Interviewer: Which surface of the target does this antibody Fv cover?

Designer: A patch of strands, loops and a helix edge on a LytTR family transcriptional regulator from Neolewinella, with several arginines and exposed aromatic rings. Every structure and binding effect we discuss is computed, not measured.

Interviewer: The target sequence is: MAFQSGQLTITSDPRSPDPRRDRIYVHYKKRMTRIMTSEIRYVEANRAYCHLVTTDGREFTLSLSLGALERQLPQGNIIRIHRSYLANVLHIDGIGDKALRTGKKTLPLSRNCREELFRRIRVIGKG

The starting design is: VH: EVQLVESGGGLVQPGGSLRLSCAASGYTFSLYGINWVRQAPGKGLEWVGWINLRWKIITYAADFKRRFTFSLDTSKSTAYLQMNSLRAEDTAVYYCAKLLSDDPLLEGNVEVWGQGTLVTVSS VL: DIQMTQSPSSLSASVGDRVTITCSASQDVEEAVNWYQQKPGKAPKVLIYFADDLESGVPSRFSGSGSGTDFTLTISSLQPEDFATYYCQQFLSFPETFGQGTKVEIK

In silico complex, binder last:
């Protein structure tokens, strides 16, 4: 029986929302706060902290490494783009050689991360 | 030219207090983190703590959390280390270091250390 | 706390030799390791960021490698000005920790 909560208990009908895939809960300001994965724009790491930024501009400071956060995120659209950044493919507005744009923010794109990014998007050729 | 200059070191008795300054210049102070690191004479490097000015986070190594306090004066681009209840084992050269920013596009994105200031705790 | 153990603690080598210094972490630190050079009476100077990313202005004879728990700093052709103590540092987890240092002496 599926039951929507912060405890990641569940699953069922493949056409139903899966709360283990579409949201996370983070400790923030002495409580667990829900963040929908679709709301995540990017994550930035500095030393032992991560800074998660949502599409509506909320910012969450999380006390864990980028690698640790990456391993805990649901498999999906949030991918590594640089040693210090994750980005949500759903919110990438432009892709250059060494950088990408998400909303008003420009983020670095490492060569090693570029191939995985391109596997996840449709690029229209010259016909 | 990015520069950090520590000052305020000197001789102090056990149980005493001392405030160190780290004056920064040549870069936008609020965009970069600062490490405080110390080195006892003839010994290796020991992390004291870290300040991230953008994210407004201060973290101390456990041994210092109750006796040392970091603070900032952003109008003077200066970080401070207040040391209380000093012990002989706190004798060291104290360094501040400007760390890399996460944004690789920032000009002057390099790690730079000050020259250090010596604190001697002795009767 | 994550311990960083350097080896050797000291070494003596001739100009032109290949020198290898290792650093072993007690836990997985990914690639979050810097290498520093410190000459007597001077502040440490960063040589390498994130295990293998050489700082601008550092001679190309310096290189770094490793991931996880085992890291290496290599000097491909030792020069007289490379006399110094070298430190590794992890910054993945607080408290950040340094190796105990490796003193390199030129014969």
């Amino acid at each position: 029986m599926a039951f929507q909560s912060g405890q990641l208990t569940i699953t069922s009908d493949p056409r139903s929302p899966d709360p283990r895939r579409d949201r996370i809960y983070v400790h923030y300001k002495k409580r667990m706060t829900r963040i929908m994965t679709s709301e995540i724009r990017y994550v930035e790491a500095n030393r032992a902290y991560c800074h998660l930024v949502t599409t509506d501009g909320r910012e969450f400071t999380l006390s864990l490494s980028l690698g640790a956060l990456e391993r805990q995120l649901p498999q999906g659209n949030i991918i590594r783009i640089h040693r210090s950044y994750l980005a949500n493919v759903l919110h990438i507005d432009g892709i250059g050689d060494k950088a990408l744009r998400t909303g008003k923010k420009t983020l670095p794109l490492s060569r090693n991360c570029r191939e995985e990014l391109f596997r996840r998007i449709r690029v229209i050729g010259k016909g | 030219e990015v520069q950090l200059v520590e000052s305020g070191g000197g001789l102090v008795q056990p149980g005493g207090s001392l405030r160190l300054s780290c004056a920064a210049s040549g870069y936008t102070f609020s965009l970069y983190g600062i490490n405080w690191v110390r080195q006892a004479p003839g010994k290796g490097l020991e992390w004291v703590g870290w300040i991230n000015l953008r994210w407004k986070i201060i973290t101390y190594a456990a041994d210092f959390k109750r006796r040392f306090t970091f603070s900032l004066d952003t109008s003077k681009s200066t970080a401070y280390l207040q040391m209380n209840s000093l012990r002989a084992e706190d004798t060291a050269v104290y360094y501040c270091a400007k760390l890399l920013s996460d944004d690789p596009l920032l000009e002057g994105n390099v790690e730079v250390w000050g020259q250090g200031t010596l604190v001697t705790v002795s009767s | 706390d994550i311990q960083m153990t350097q080896s050797p603690s000291s070494l003596s080598a001739s100009v032109g030799d290949r020198v290898t210094i290792t650093c072993s972490a007690s836990q997985d630190v990914e690639e979050a390791v810097n290498w520093y050079q410190q000459k007597p009476g001077k502040a440490p100077k960063v040589l390498i960021y994130f295990a293998d990313d050489l700082e601008s202005g550092v001679p190309s004879r310096f290189s770094g490698s490793g991931s996880g728990t085992d890291f290496t700093l290599t000097i491909s052709s030792l020069q007289p000005e490379d006399f110094a103590t070298y430190y590794c540092q992890q910054f993945l987890s607080f408290p950040e920790t340094f190796g105990q240092g490796t003193k390199v002496e030129i014969k």

Numbering runs sequentially along each chain. First come heavy-chain Asp103 to Asn and light-chain Leu92 to Asn. The aspartate grazes target Tyr85, and the leucine rests on target Ser65. Do the mutations improve or spoil binding?

Designer: They are predicted to improve it, and both carry forward. Asn103 still grazes Tyr85, while Asn92 brushes target Ala48 and Ser65. Such faint contacts don't explain the gain.

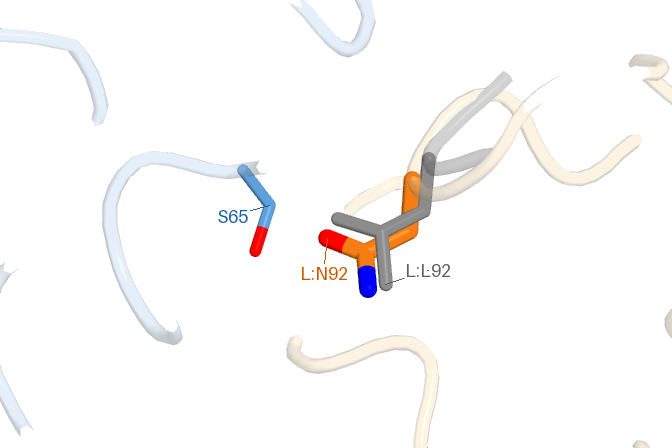
Light-chain Leu92 to Asn beside target Ser65, with the old side chain gray, the new one orange and target residues blue. Dashes in these pictures mark polar contacts in a single prediction; some don't hold up in repeat predictions, and the text doesn't count them.

Interviewer: Suppose we add heavy-chain Asp102 to Ser and light-chain Asp53 to Glu. The first sits against target Asn46, and the second forms a salt bridge with target Arg83. What happens?

Designer: Predicted binding increases, and both are kept. Ser102 hydrogen-bonds to the target's Asn46 and Ala45 backbone, and contacts its Glu44 and Tyr85. Glu53 keeps the bridge and also lies against Arg83. Removing a negative charge near Glu44 may help, though neither mutation is tested alone.

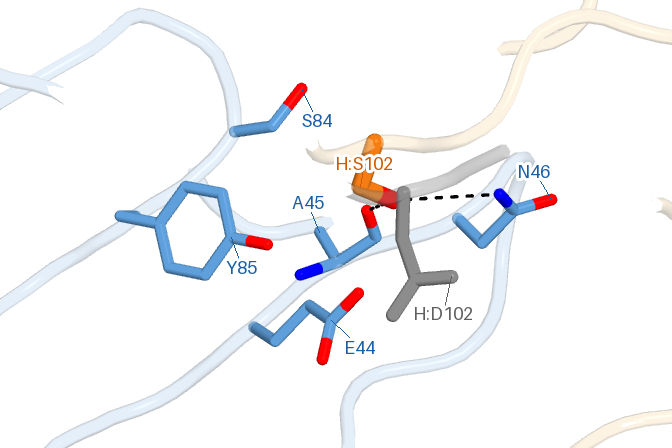
Heavy-chain Asp102 to Ser among target Glu44, Ala45, Asn46 and Tyr85.

Interviewer: Next are heavy-chain Trp50 to Tyr, Ile57 to Val and Ile58 to Asp. Trp50 covers target Asn46, Arg47 and Tyr49, Ile57 meets target Tyr49 and Thr61, and Ile58 has no lasting contact. Does this undermine the best design so far?

Designer: No, the prediction is that it builds on it, so all three stay. Tyr50 hydrogen-bonds to Asn46 while still covering Arg47 and Tyr49, and Val57 keeps both neighbours. The backbones of heavy-chain Asp58 and Leu100 now bond to Tyr49 and Asn46, respectively. Smaller side chains may let the loops settle closer.

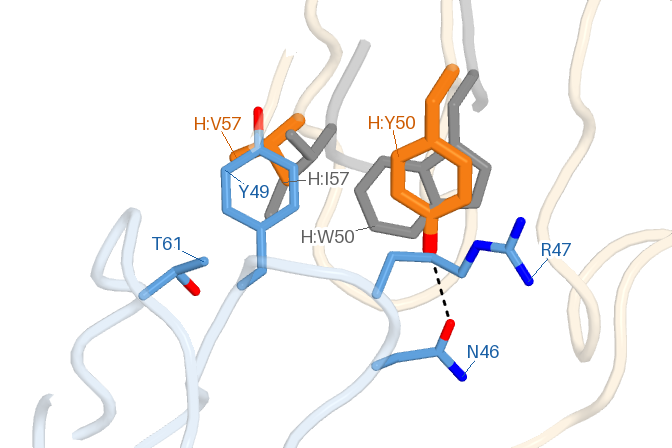
Heavy-chain Trp50 to Tyr and Ile57 to Val near target Asn46, Arg47, Tyr49 and Thr61.

Interviewer: Take heavy-chain Trp55 to Arg with Val57 to Ile. Trp55 spans target Glu44, Ala45, Asn46, Tyr49, His51 and Thr61, and Val57 shares Tyr49 and Thr61. Gain, loss or neutral?

Designer: A large predicted loss. Arg55 forms salt bridges with target Glu44 and Glu59 and touches His51, but the pose shifts. Ile57 loses Thr61, and heavy-chain Arg54 loses its bridge to Glu44. Charge pairs probably cannot replace the broad, flat ring.

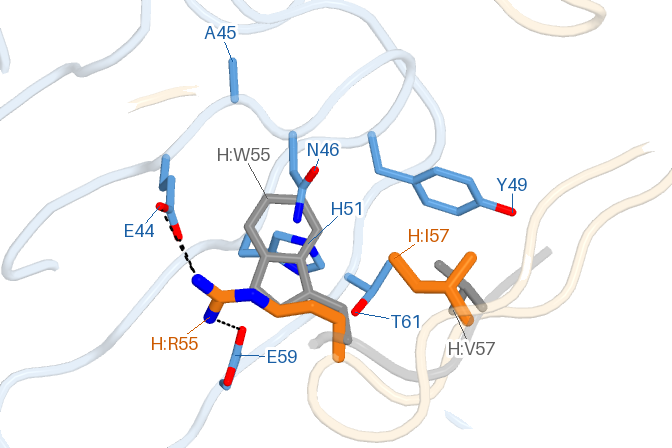
Heavy-chain Trp55 to Arg and Val57 to Ile near target Glu44, Tyr49, His51 and Glu59.

Interviewer: Predict the consequence of heavy-chain Tyr50 to Ser and Leu100 to Ile. Both bond to target Asn46, and Tyr50 also covers target Arg47 and Tyr49.

Designer: Probably no real change in engagement, so the variant is not adopted. Ser50 only skims Tyr49, and Ile100 retains the backbone bond. Heavy-chain Asn52 and Thr59 make new contacts with Tyr49, perhaps compensating for the missing ring.

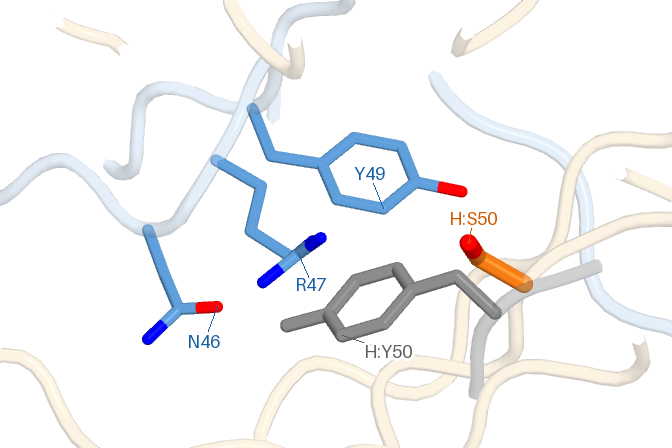
Heavy-chain Tyr50 to Ser near target Asn46, Arg47 and Tyr49.

Interviewer: Do heavy-chain Leu99 to Ala and light-chain Phe94 to Asn help or hurt? Both original residues press on target Arg47, and Phe94 also meets target Ala48 and Tyr49.

Designer: They are expected to hurt badly, and no reliable pose emerges. Both remove nonpolar surface around Arg47, whose long side chain probably benefits from being enclosed.

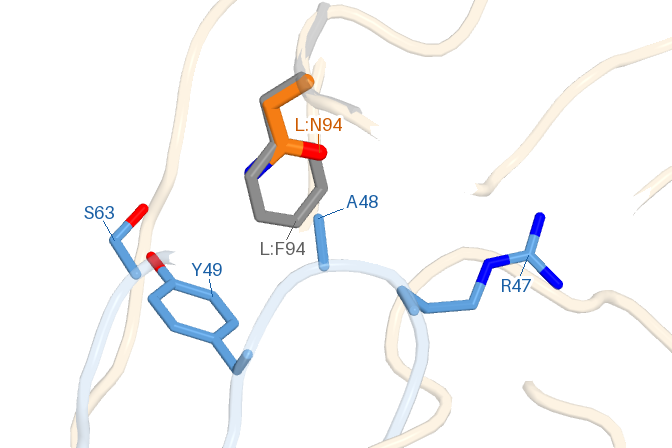
Light-chain Phe94 to Asn, laid onto the earlier pose, near target Arg47, Ala48 and Tyr49.

Interviewer: What happens with heavy-chain Val57 to Ile and Leu99 to Met? The valine touches target Tyr49 and Thr61, and the leucine target Arg47.

Designer: Predicted binding falls sharply. Ile57 keeps both contacts, but Met99 hardly reaches Arg47, and heavy-chain Tyr50 and Asp58 lose Tyr49. Looser packing on Arg47 or extra bulk at 57 could be responsible.

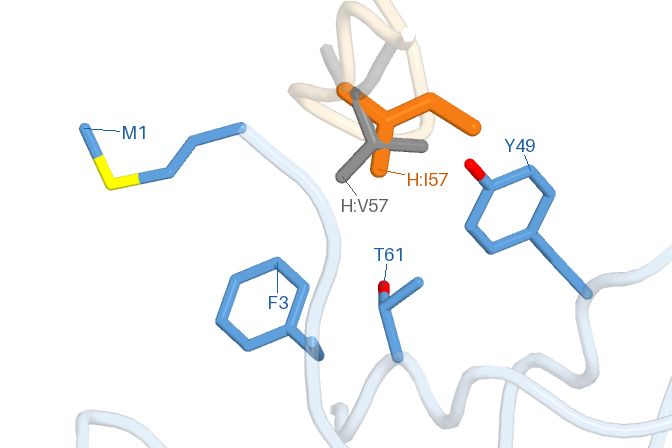
Heavy-chain Val57 to Ile near target Tyr49 and Thr61.

Interviewer: Consider light-chain Glu30 to Lys, Phe50 to Arg and Glu96 to Lys. The glutamates pair with target Arg71 and Arg47, respectively, and Phe50 lies on target Arg83. Do these weaken the best design so far?

Designer: Yes, severely in the prediction, which finds no convincing arrangement. Each places a positive charge where the antibody faced an arginine, so repulsion is the likely cause.

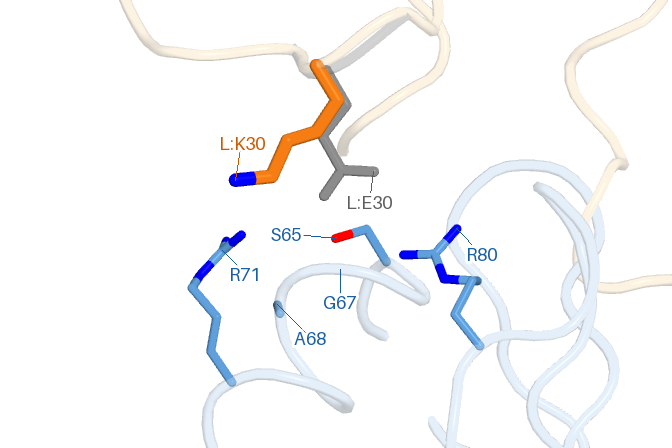
Light-chain Glu30 to Lys, laid onto the earlier pose, near target Ser65 and Arg71.

Interviewer: How would you label heavy-chain Arg54 to Tyr with Asp58 to Pro? Arg54 bridges to target Glu44 while sitting near the like-charged target Lys105, and Asp58's backbone bonds to target Tyr49.

Designer: A large computed loss, with no dependable pose. Tyrosine cannot form the salt bridge, and proline lacks a backbone hydrogen to donate and restricts the chain's shape. Either could matter.

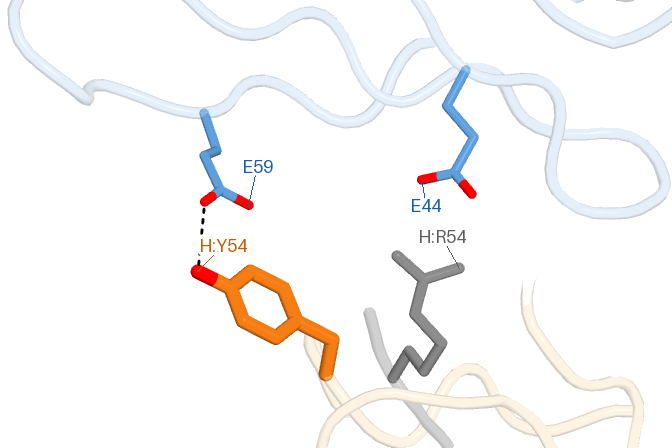
Heavy-chain Arg54 to Tyr near target Glu44 and Glu59.

Interviewer: What do you expect from heavy-chain Tyr50 to Val, heavy-chain Asn103 to Tyr and light-chain Phe50 to Tyr? On the target, the first engages Asn46, Arg47 and Tyr49, the second brushes Tyr85, and the third rests on Arg83.

Designer: Probably weaker engagement. Val50 just grazes Tyr49, Tyr103 makes only glancing contacts, and light-chain Tyr50 stays on Arg83. Heavy-chain Ser102 loses Tyr85. Since serine was tolerated at heavy-chain 50, losing that ring is unlikely to be the whole explanation.

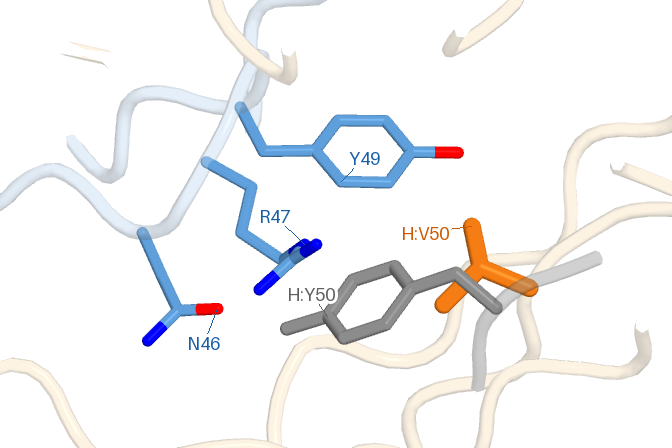
Heavy-chain Tyr50 to Val near target Asn46, Arg47 and Tyr49.

Interviewer: Now light-chain Phe50 to Tyr comes with heavy-chain Ser102 to Phe and Asn103 to Ser. Phe50 touches target Arg83, Ser102 bonds to target Ala45 and Asn46, and Asn103 skims target Tyr85. Does binding improve or suffer?

Designer: It is predicted to suffer. Light-chain Tyr50 adds a backbone bond to Arg83, and Ser103 still skims Tyr85. Phe102, however, lies against target His82 and Ser84 instead, and losing serine's hydrogen bonds may outweigh the additions.

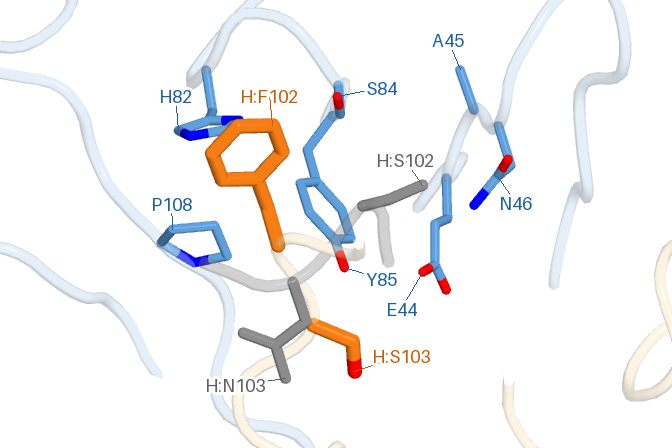
Heavy-chain Ser102 to Phe and Asn103 to Ser near target Asn46, His82, Ser84 and Tyr85.

Interviewer: Suppose heavy-chain Trp55 to Arg joins light-chain Glu53 to Asp and Phe94 to Asn. On the target, Trp55 covers the patch around Tyr49 and His51, Glu53 pairs with Arg83, and Phe94 meets Arg47, Ala48 and Tyr49. What follows?

Designer: Modelled binding drops steeply, and the pose becomes uncertain. Aspartate bridged to Arg83 in the starting design, so removing two rings from around Tyr49 seems the likelier cause.

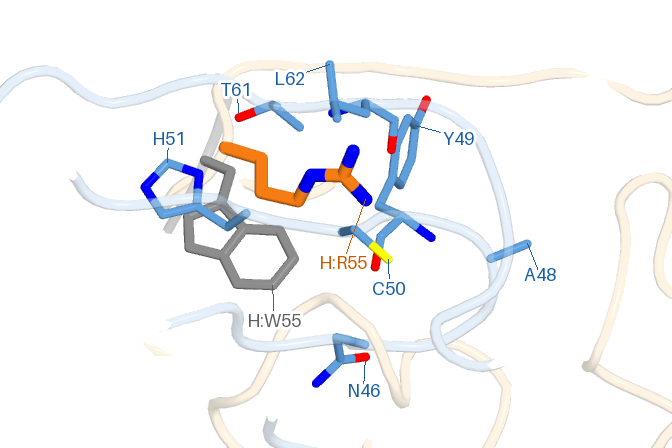
Heavy-chain Trp55 to Arg, laid onto the earlier pose, near target Asn46, Tyr49, His51 and Thr61.

Interviewer: Take heavy-chain Arg54 to Tyr and Ser102 to Ile, plus light-chain Ser93 to Leu. On the target, Arg54 pairs with Glu44, Ser102 bonds to Ala45 and Asn46, and Ser93 grazes Ala48. Do they undermine the best design so far?

Designer: Yes, heavily, by prediction. Tyr54 finds no stable contact, and Leu93 still only grazes Ala48. Ile102 touches Glu44 and Asn46 and bonds to target Tyr85 through its backbone, but serine's bonds are gone. Losing those and the salt bridge plausibly explains the drop.

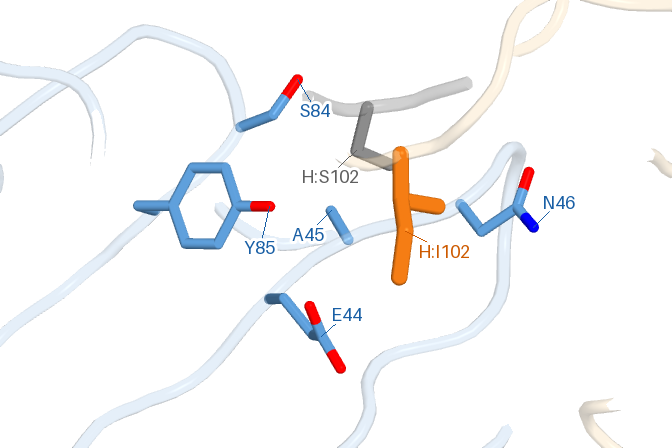
Heavy-chain Ser102 to Ile among target Glu44, Ala45, Asn46 and Tyr85.

Interviewer: Gain, loss or neutral for heavy-chain Val57 to Leu and Ser102 to Tyr, with light-chain Asn92 to Gln? On the target, Val57 meets Tyr49 and Thr61, Ser102 bonds to Ala45 and Asn46, and Asn92 brushes Ala48 and Ser65.

Designer: A large predicted loss. Gln92 gains a hydrogen bond to Ser65, and Leu57 keeps its contacts. Tyr102 leans on Ala45 and Asn46 without bonding, while heavy-chain Tyr50 and Asp58 lose Tyr49. The bulkier residues may displace the heavy-chain loops.

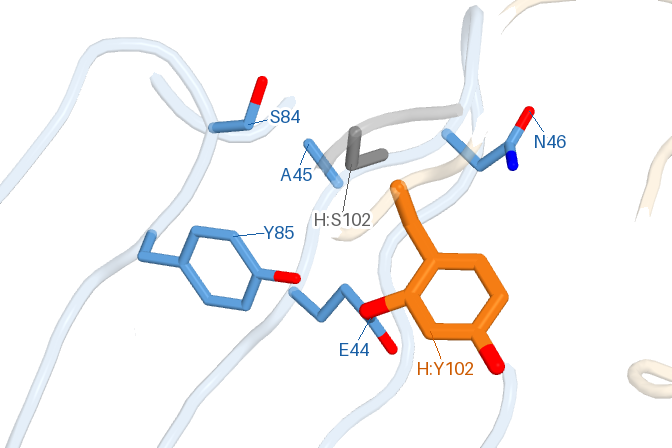
Heavy-chain Ser102 to Tyr near target Glu44, Ala45, Asn46 and Tyr85.

Interviewer: Predict the effect of heavy-chain Thr59 to Gly and Ser102 to Gln. Thr59 hydrogen-bonds to target Tyr49, and Ser102 to target Ala45 and Asn46.

Designer: Probably weaker engagement. Gly59 loses its bond, and Gln102 keeps the one to Asn46 but not to Ala45. Heavy-chain Arg54 switches from target Glu44 to Glu59. Polarity alone may not be enough at 102, though the glycine could share the blame.

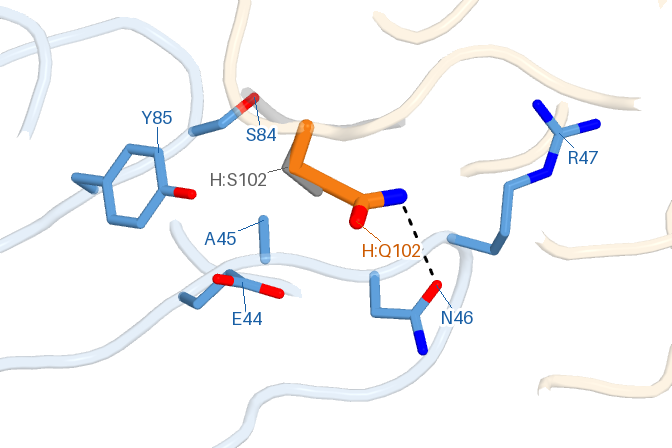
Heavy-chain Ser102 to Gln among target Glu44, Ala45, Asn46 and Ser84.

Interviewer: Which design comes out best overall?

Designer: The third variant, with a confidently modelled interface and predicted binding far better than the start. It carries heavy-chain Tyr50, Val57, Asp58, Ser102 and Asn103, and light-chain Glu53 and Asn92.

Its sequence is: VH: EVQLVESGGGLVQPGGSLRLSCAASGYTFSLYGINWVRQAPGKGLEWVGYINLRWKVDTYAADFKRRFTFSLDTSKSTAYLQMNSLRAEDTAVYYCAKLLSSNPLLEGNVEVWGQGTLVTVSS VL: DIQMTQSPSSLSASVGDRVTITCSASQDVEEAVNWYQQKPGKAPKVLIYFADELESGVPSRFSGSGSGTDFTLTISSLQPEDFATYYCQQFNSFPETFGQGTKVEIK

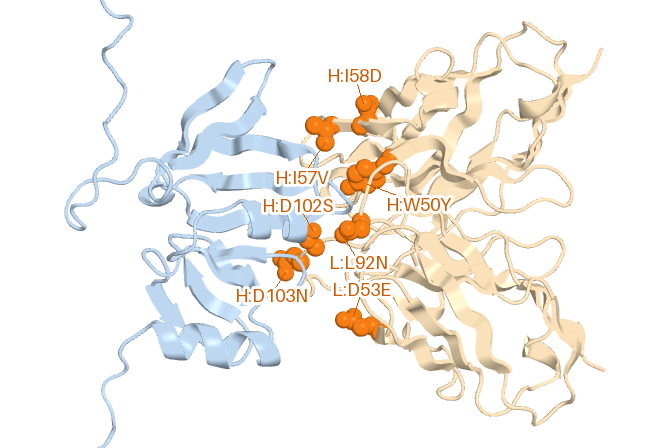
The final complex, with the target pale blue, the antibody pale orange and the side chains that differ from the start as orange spheres.

Interviewer: So what does this target want from a binder?

Designer: The mutations came in groups, so individual preferences are inferences. The predictions favor enclosing target Arg47 and Tyr49 with rings and nonpolar side chains: heavy-chain Trp55, Leu99 and a compact Val57, and light-chain Phe91 and Phe94. Heavy-chain 50 is more forgiving, accepting tyrosine or serine.

They favor hydrogen bonds from a small heavy-chain Ser102 to target Ala45 and Asn46, and from heavy-chain Thr59 and the backbone at 58 to target Tyr49. They also favor matched charges: light-chain Glu30, Glu53 and Glu96 facing target Arg71, Arg83 and Arg47, respectively, and heavy-chain Arg54 facing target Glu44.

They argue against positive charges opposite those arginines, removing the rings at heavy-chain 55 or light-chain 94, and putting larger side chains at heavy-chain 57 or 102.